A minibinder against a Kutzneria DUF1707 protein

Let's begin with a tryptophan, the only one in our binding site on a DUF1707 domain-containing protein from Kutzneria. It sits in a helix, and the site extends over neighbouring strands and loops. All the structures and binding effects here are computed, and only experiments could confirm them.

The target: MVRLSNEDRERCVELLNRAVADGRLTWTEHAERVETVYAARMAEELAPVLSDLGQSGVPALPDQGEHEVAALFSKIVRVPDLSRRITVRAVFGAVVLNLAAARPGERIEVEASSFCGKVVLLVPPGAQVIDEGAAVLGKRALMNGGGSSDGPLIRVTGTTKLGNLKVYG

The starting binder, 76 residues long: SILQELKEILKDALKEMFGFSQEQADDIAEVFDENPDLSKVEVLEKVKERFIERHPKKKNYARYFFYRFINFIRNN

Computed backbone of the complex, before any changes:
């Protein structure tokens, strides 16, 4: 019988984190399964923890309203679809969104939220950035260059808890 | 106050990430009120202890969560 190492557990937890990030698990289910992973002694005990997660790859109909980007216990860098409203979540993690492709006259909506996390928005020169979000024990800083009247408009919402949102351009 | 804001953030996380009721979150978070003179890290260590005492079947996830939460607070 194969005893679990700490590395084995961490790999399993990483899979559980991805499942929360892509909506296959709720936070409550994640908590229960992580508890099981750390209580397990033998590799066979992990199969039930992951058994229903490998079958959720069936393509759904396109979500025409929102483009969701999530980093849970990880750092990710993405170039999002600018034609859709973007929702960003960083939980014990970091997300870098590259918005440099935004063009004059475009209106980009970004809801950026974090819990113990960091969100970075990279905007093109001249972008007008309006932050209508909130922070609780956190920072939301617009560090981009000056916006021009004909630049793309980037409207940012969401709530930063114990972390930061920073905008560069 | 800073500690009261942290208390509210923690209660929200307990409900969202652990599935606790408002009453369960309030019970754990009373540690903030019981220890008004402690630092943020010190009070969070006691909150972790209270959590494990009240919910021992969730002890490993609590250790995982509070390890990351406390380290974040120390570094920010």
């Amino acid at each position: 019988m194969v005893r679990l190492s700490n590395e084995d557990r961490e790999r399993c937890v990483e899979l559980l984190n991805r499942a929360v990030a892509d909506g296959r698990l709720t936070w409550t289910e994640h908590a229960e399964r992580v508890e099981t992973v750390y209580a397990a002694r033998m590799a066979e005990e992990l199969a039930p923890v992951l058994s229903d997660l490998g079958q959720s790859g069936v393509p759904a109909l396109p979500d025409q309203g929102e483009h969701e980007v999530a980093a849970l216990f990880s750092k990710i860098v993405r170039v999002p679809d600018l034609s859709r409203r973007i929702t960003v979540r960083a939980v014990f993690g970091a997300v870098v969104l590259n918005l440099a492709a935004a063009r004059p006259g475009e209106r980009i909506e970004v809801e950026a939220s974090s819990f113990c996390g960091k969100v970075v928005l990279l905007v093109p020169p001249g972008a007008q950035v309006i932050d209508e979000g909130a922070a609780v024990l956190g920072k939301r800083a617009l560090m981009n260059g000056g916006g021009s009247s004909d630049g793309p408009l980037i409207r940012v919402t969401g709530t930063t808890k114990l972390g930061n949102l920073k905008v560069y351009g | 106050s800073i500690l009261q804001e942290l208390k509210e953030i923690l209660k929200d996380a307990l409900k969202e990430m652990f599935g606790f009721s408002q009453e369960q979150a309030d019970d754990i978070a009373e540690v903030f009120d019981e220890n008004p003179d402690l630092s943020k890290v010190e009070v969070l260590e006691k909150v972790k202890e209270r959590f494990i005492e009240r919910h021992p079947k969730k002890k490993n996830y609590a250790r995982y969560f509070f390890y990351r939460f406390i380290n974040f607070i120390r570094n920010n």

The binder's helix 1 meets that tryptophan, W27, along with target F115 and L137, while its helix 4 runs from target E35 past F92 to L162. Swaps are always in the binder, and the residues they contact are always the target's. Each trial modifies the running best, initially the starting design.

Trial 1. We combine I2R, D12E, P36K and N60Y. I2 touches target L137, D12 forms a salt bridge with K161, loop residue P36 has no lasting contact, and N60 hydrogen-bonds to E35 and touches Y38. The variant is predicted to behave much like the running best, which stays. R2 and E12 keep the same partners, while Y60 reaches A39 and retains only the backbone hydrogen bond to E35.

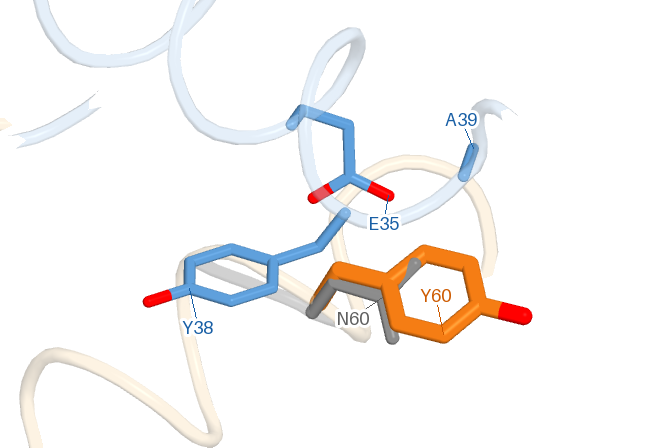
N60Y beside target E35, Y38 and A39, with the old side chain gray, the new one orange and the target blue. Dashes in these pictures mark polar contacts in a single prediction; the description keeps to bonds found in a majority of the models.

Trial 2. Next come Y61F, F65I, F72L and I73L on helix 4. Y61 hydrogen-bonds to target H30, F65 lies against F92 and F115, and F72 and I73 share L162. Against the running best, predicted binding is worse. The variant cannot be placed reliably. Lost aromatic surface may matter, but we can't single out a swap.

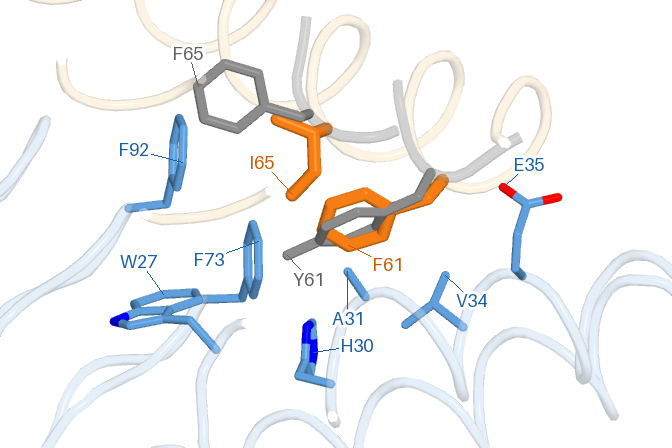
Y61F and F65I among target H30, V34, E35 and F92.

Trial 3. I9V and F72L shrink two side chains. I9, on helix 1, nestles among target F115, V136, L137 and L162, while F72 covers C116, L162 and G163. For this variant, binding is expected to deteriorate. Its placement is uncertain, though smaller residues could leave gaps around L162.

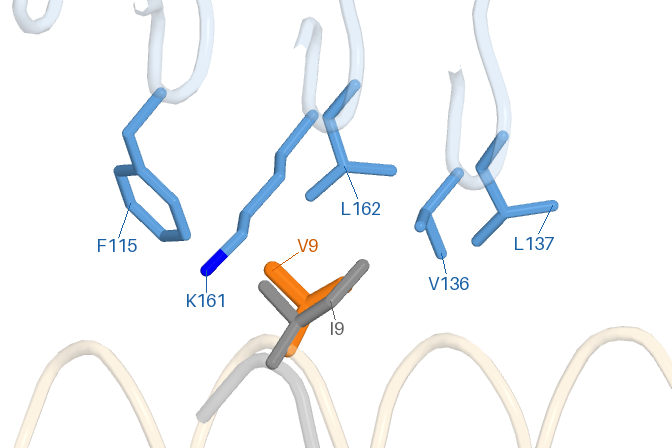
I9V among target F115, V136, L137 and L162.

Trial 4. D12Y replaces the acid paired with target K161, and F72I replaces the ring over C116 and G163. The pair is worth a look, because it impairs predicted binding. No dependable structure emerges, so the cost could lie in the lost charge, the lost ring or both.

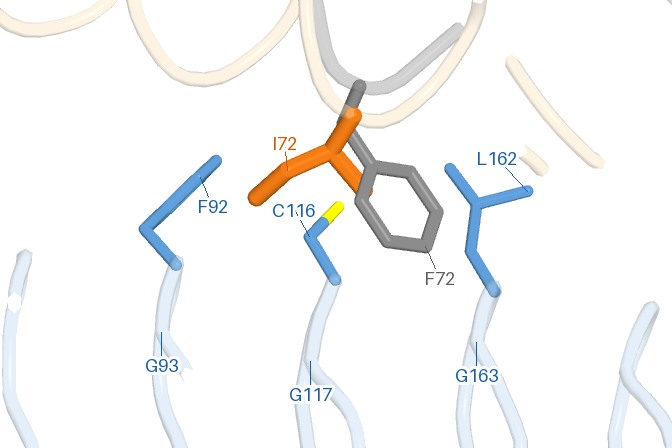
F72I near target C116, L162 and G163.

Trial 5. F69R changes a helix 4 ring surrounded by target F92, F115, C116 and L162. The variant is modelled as a severely compromised binder. Its contacts are unresolved, but burying a charge among nonpolar neighbours is the likely problem.

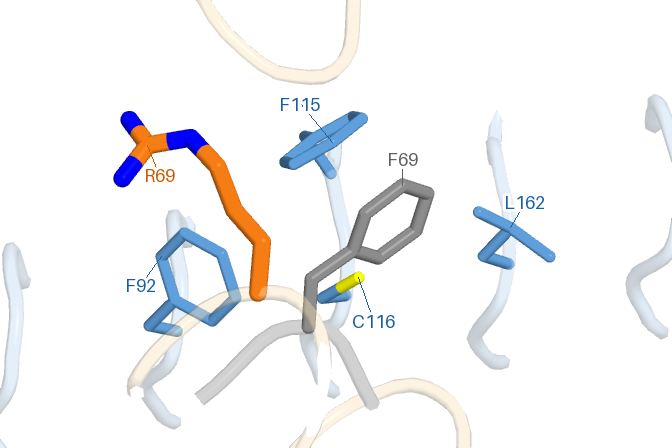
F69R laid onto the earlier design's pose, with target F92, F115, C116 and L162.

Trial 6. Now take M17L, F69I, F72R and I73Y. M17, on helix 1, touches target W27, and the other three converge on L162. The computed comparison with the running best comes out worse. We have no trustworthy geometry, although disturbing both phenylalanines plausibly spoils the hydrophobic fit.

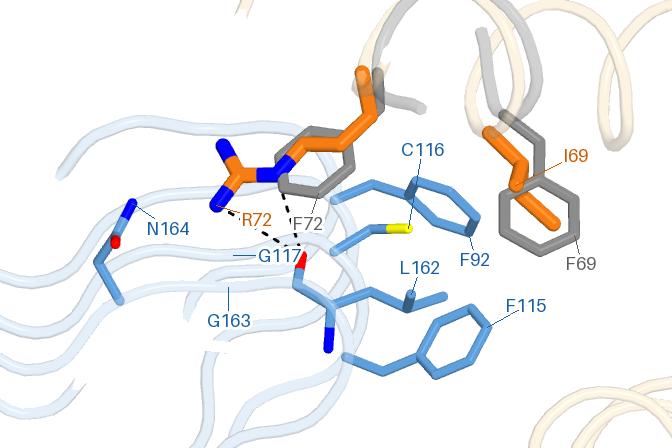
F72R and F69I facing target F92, F115, C116 and L162.

Trial 7. R68I alters the helix 4 residue lying on target F73 and F92, and F72M alters the ring beside C116. Here predicted binding declines, and the arrangement is unclear. Every variant lacking binder F72 has fared worse, which suggests a flat ring suits the surface at G163, though other swaps always came along.

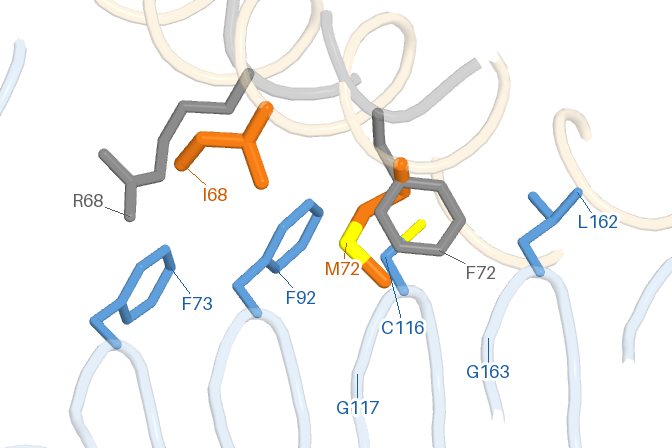
F72M and R68I with target F73, F92, C116 and G163.

Trial 8. On helix 1, D12G removes the partner of target K161, and A13Y enlarges a small residue touching F115. This pair deserves attention because it weakens modelled binding. The new contacts can't be assigned. Glycine may loosen the helix, or tyrosine may crowd F115.

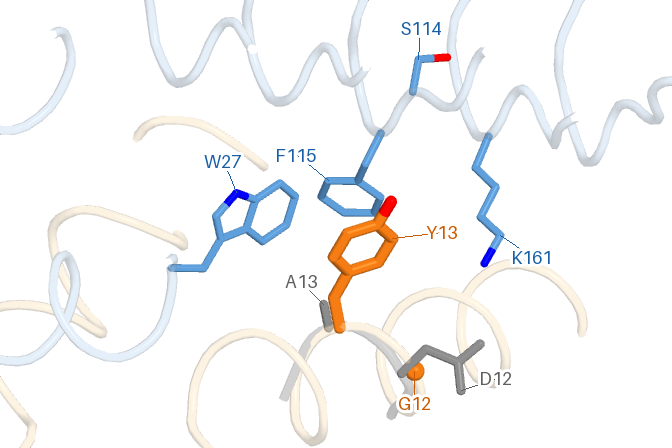
A13Y and D12G near target W27, F115 and K161.

Trial 9. D12E lengthens the acid facing target K161, and Y64L replaces a helix 4 ring touching V13, Y38 and F73. The variant behaves, in prediction, as an equivalent binder, so we keep the starting design. E12 only grazes K161 and L64 has no stable partner, but binder K59 and Y61 add contacts with target E35, perhaps compensating.

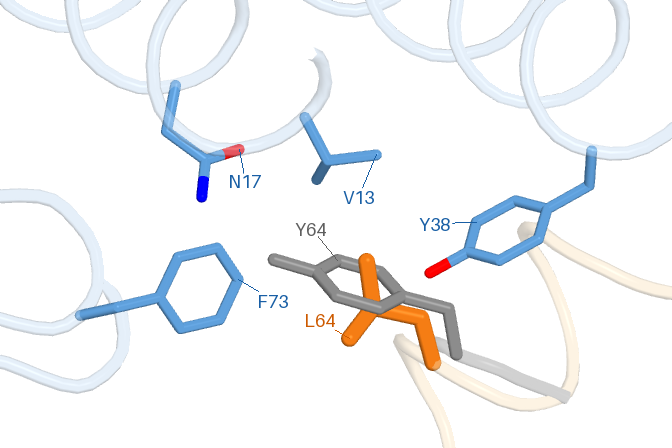
Y64L opposite target V13, N17, Y38 and F73.

Trial 10. R68H, alone, replaces the arginine against target F73 and F92. Relative to the running best, predicted binding is better, and we carry the swap forward. H68 keeps both partners, and binder Y64 gains target V34. A compact, mostly neutral ring probably suits these phenylalanines better than a long, charged chain.

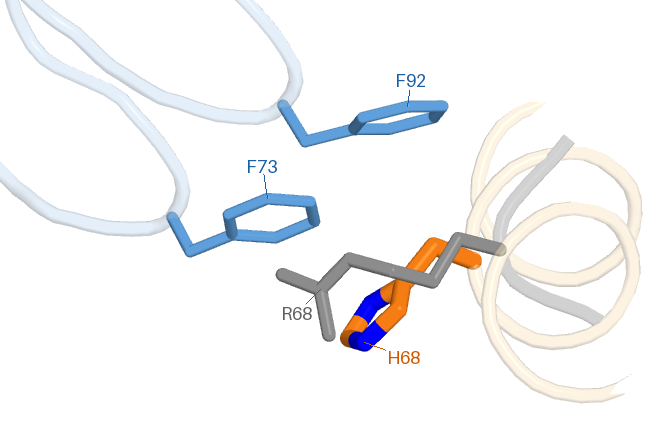
R68H against target F73 and F92.

Trial 11. Y61M replaces a ring resting on target H30, A31 and V34. For this variant, binding is expected to persist about unchanged, and Y61 stays. M61 loses H30 but keeps A31, V34 and the backbone hydrogen bond to E35, so the ring seems dispensable.

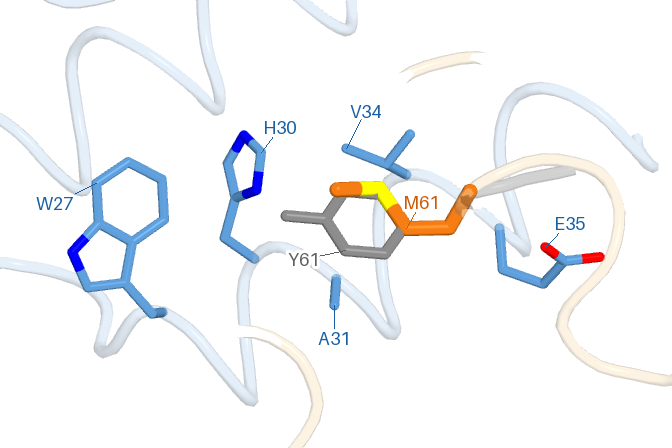
Y61M alongside target H30, A31, V34 and E35.

Trial 12. I9W puts tryptophan where isoleucine meets target F115, V136, L137 and L162. It is worth a look, because predicted binding falls sharply. The complex has no well-defined arrangement, but the double ring is probably too bulky for this spot.

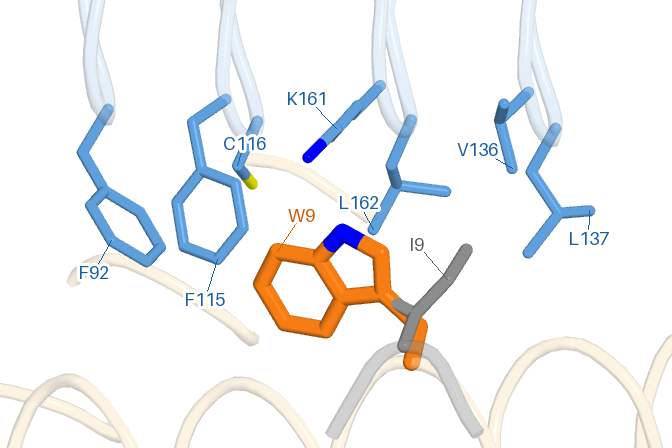
I9W amid target F115, V136, L137 and L162.

Trial 13. M17S shortens the residue on target W27, and N60Y replaces the asparagine at E35 and Y38. The variant is predicted to be a greatly improved binder and becomes the running best. Y60 adds A39, and S17 still touches W27. Binder F18 now reaches target W27, V91 and F92, while binder E16 leaves W27 and Y61 leaves H30. Broader aromatic contact may help, but neither swap is isolated, and N60Y was part of a neutral combination in trial 1.

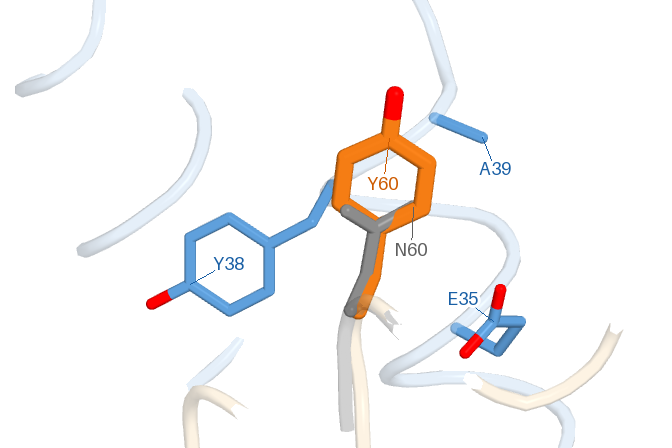
N60Y next to target E35, Y38 and A39.

Trial 14. I2E changes a helix 1 residue that now just brushes target L137. Set against the running best, computed binding is worse, so we leave it. E2 rests on L137, and binder D12 and F65 regain target K161 and F115 respectively, but binder F18 loses W27, V91 and F92. That loss may matter, though the local contacts don't explain it.

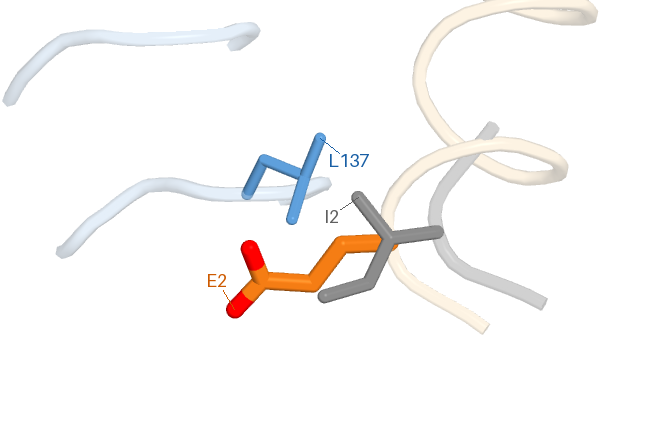
I2E beside target L137.

Trial 15. I2E returns with A13K, S17M and F51I. I2 skims target L137, A13 touches F115, S17 touches W27, and F51, on helix 3, has no consistent target contact. For this variant, predicted binding improves greatly, and all four swaps go forward. E2, K13 and M17 sit against those same partners. Binder E5, E16 and F65 gain target V136, W27 and F115 respectively, while binder I9 loses L137 and F18 loses W27 and V91. The long lysine and methionine chains may cover the target's rings better, but the credit belongs to the combination.

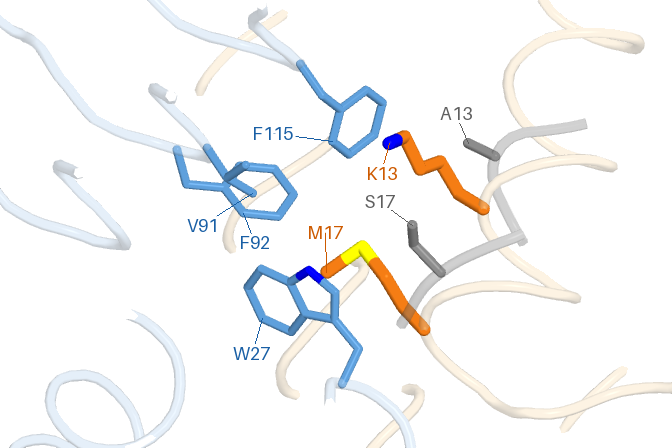
S17M and A13K with target W27, V91, F92 and F115.

Trial 16. E5L and E16H replace helix 1 glutamates, the first on target V136 and L137, the second on W27. The pair merits a look because it hardly moves predicted binding, and the running best stands. L5 keeps both partners, while H16 makes only glancing contact with W27 and T28. Neither charge appears essential.

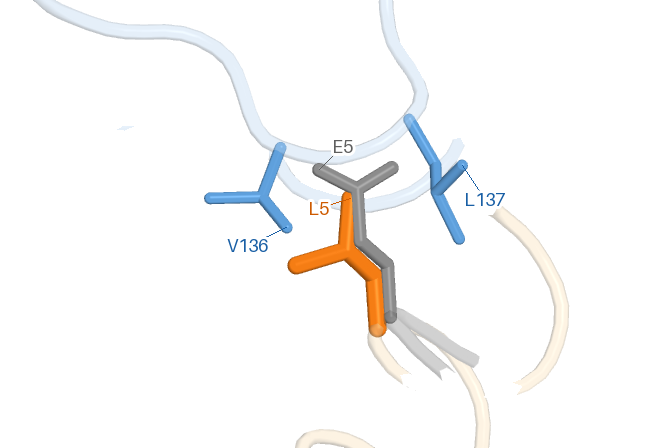
E5L against target V136 and L137.

The overall best comes from trial 15. It carries I2E, A13K, F51I, N60Y and R68H, has a confidently modelled interface, and is predicted to bind far better than the start.

Its sequence: SELQELKEILKDKLKEMFGFSQEQADDIAEVFDENPDLSKVEVLEKVKERIIERHPKKKYYARYFFYHFINFIRNN

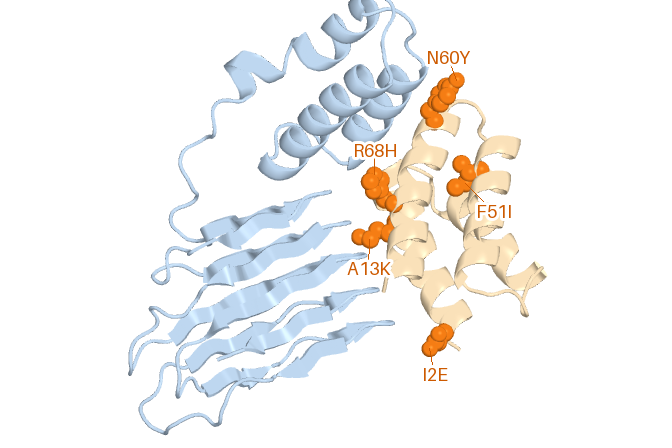
The final complex, with the target pale blue, the binder pale orange and side chains that differ from the start as orange spheres.

So what does this target want? The predictions favor a hydrophobic centre, with binder I9, F65, F69 and F72 covering the patch formed by target F92, F115, C116 and L162. The clearest things to avoid are arginine at binder position 69 and tryptophan at 9. Combined swaps also argue for keeping F72, and against pairing glycine at 12 with tyrosine at 13.

Around that centre, the predictions prefer histidine to arginine at 68, facing target F73 and F92. Binder residues 59 to 61 meet target E35 through backbone hydrogen bonds, with tyrosine at 60 in the best design and some side-chain freedom at 61 and 64. Either methionine or serine at 17 can face target W27. Finally, judge the edges in context, since glutamate at binder position 2 lowers predicted binding alone, yet belongs to the most favored combination.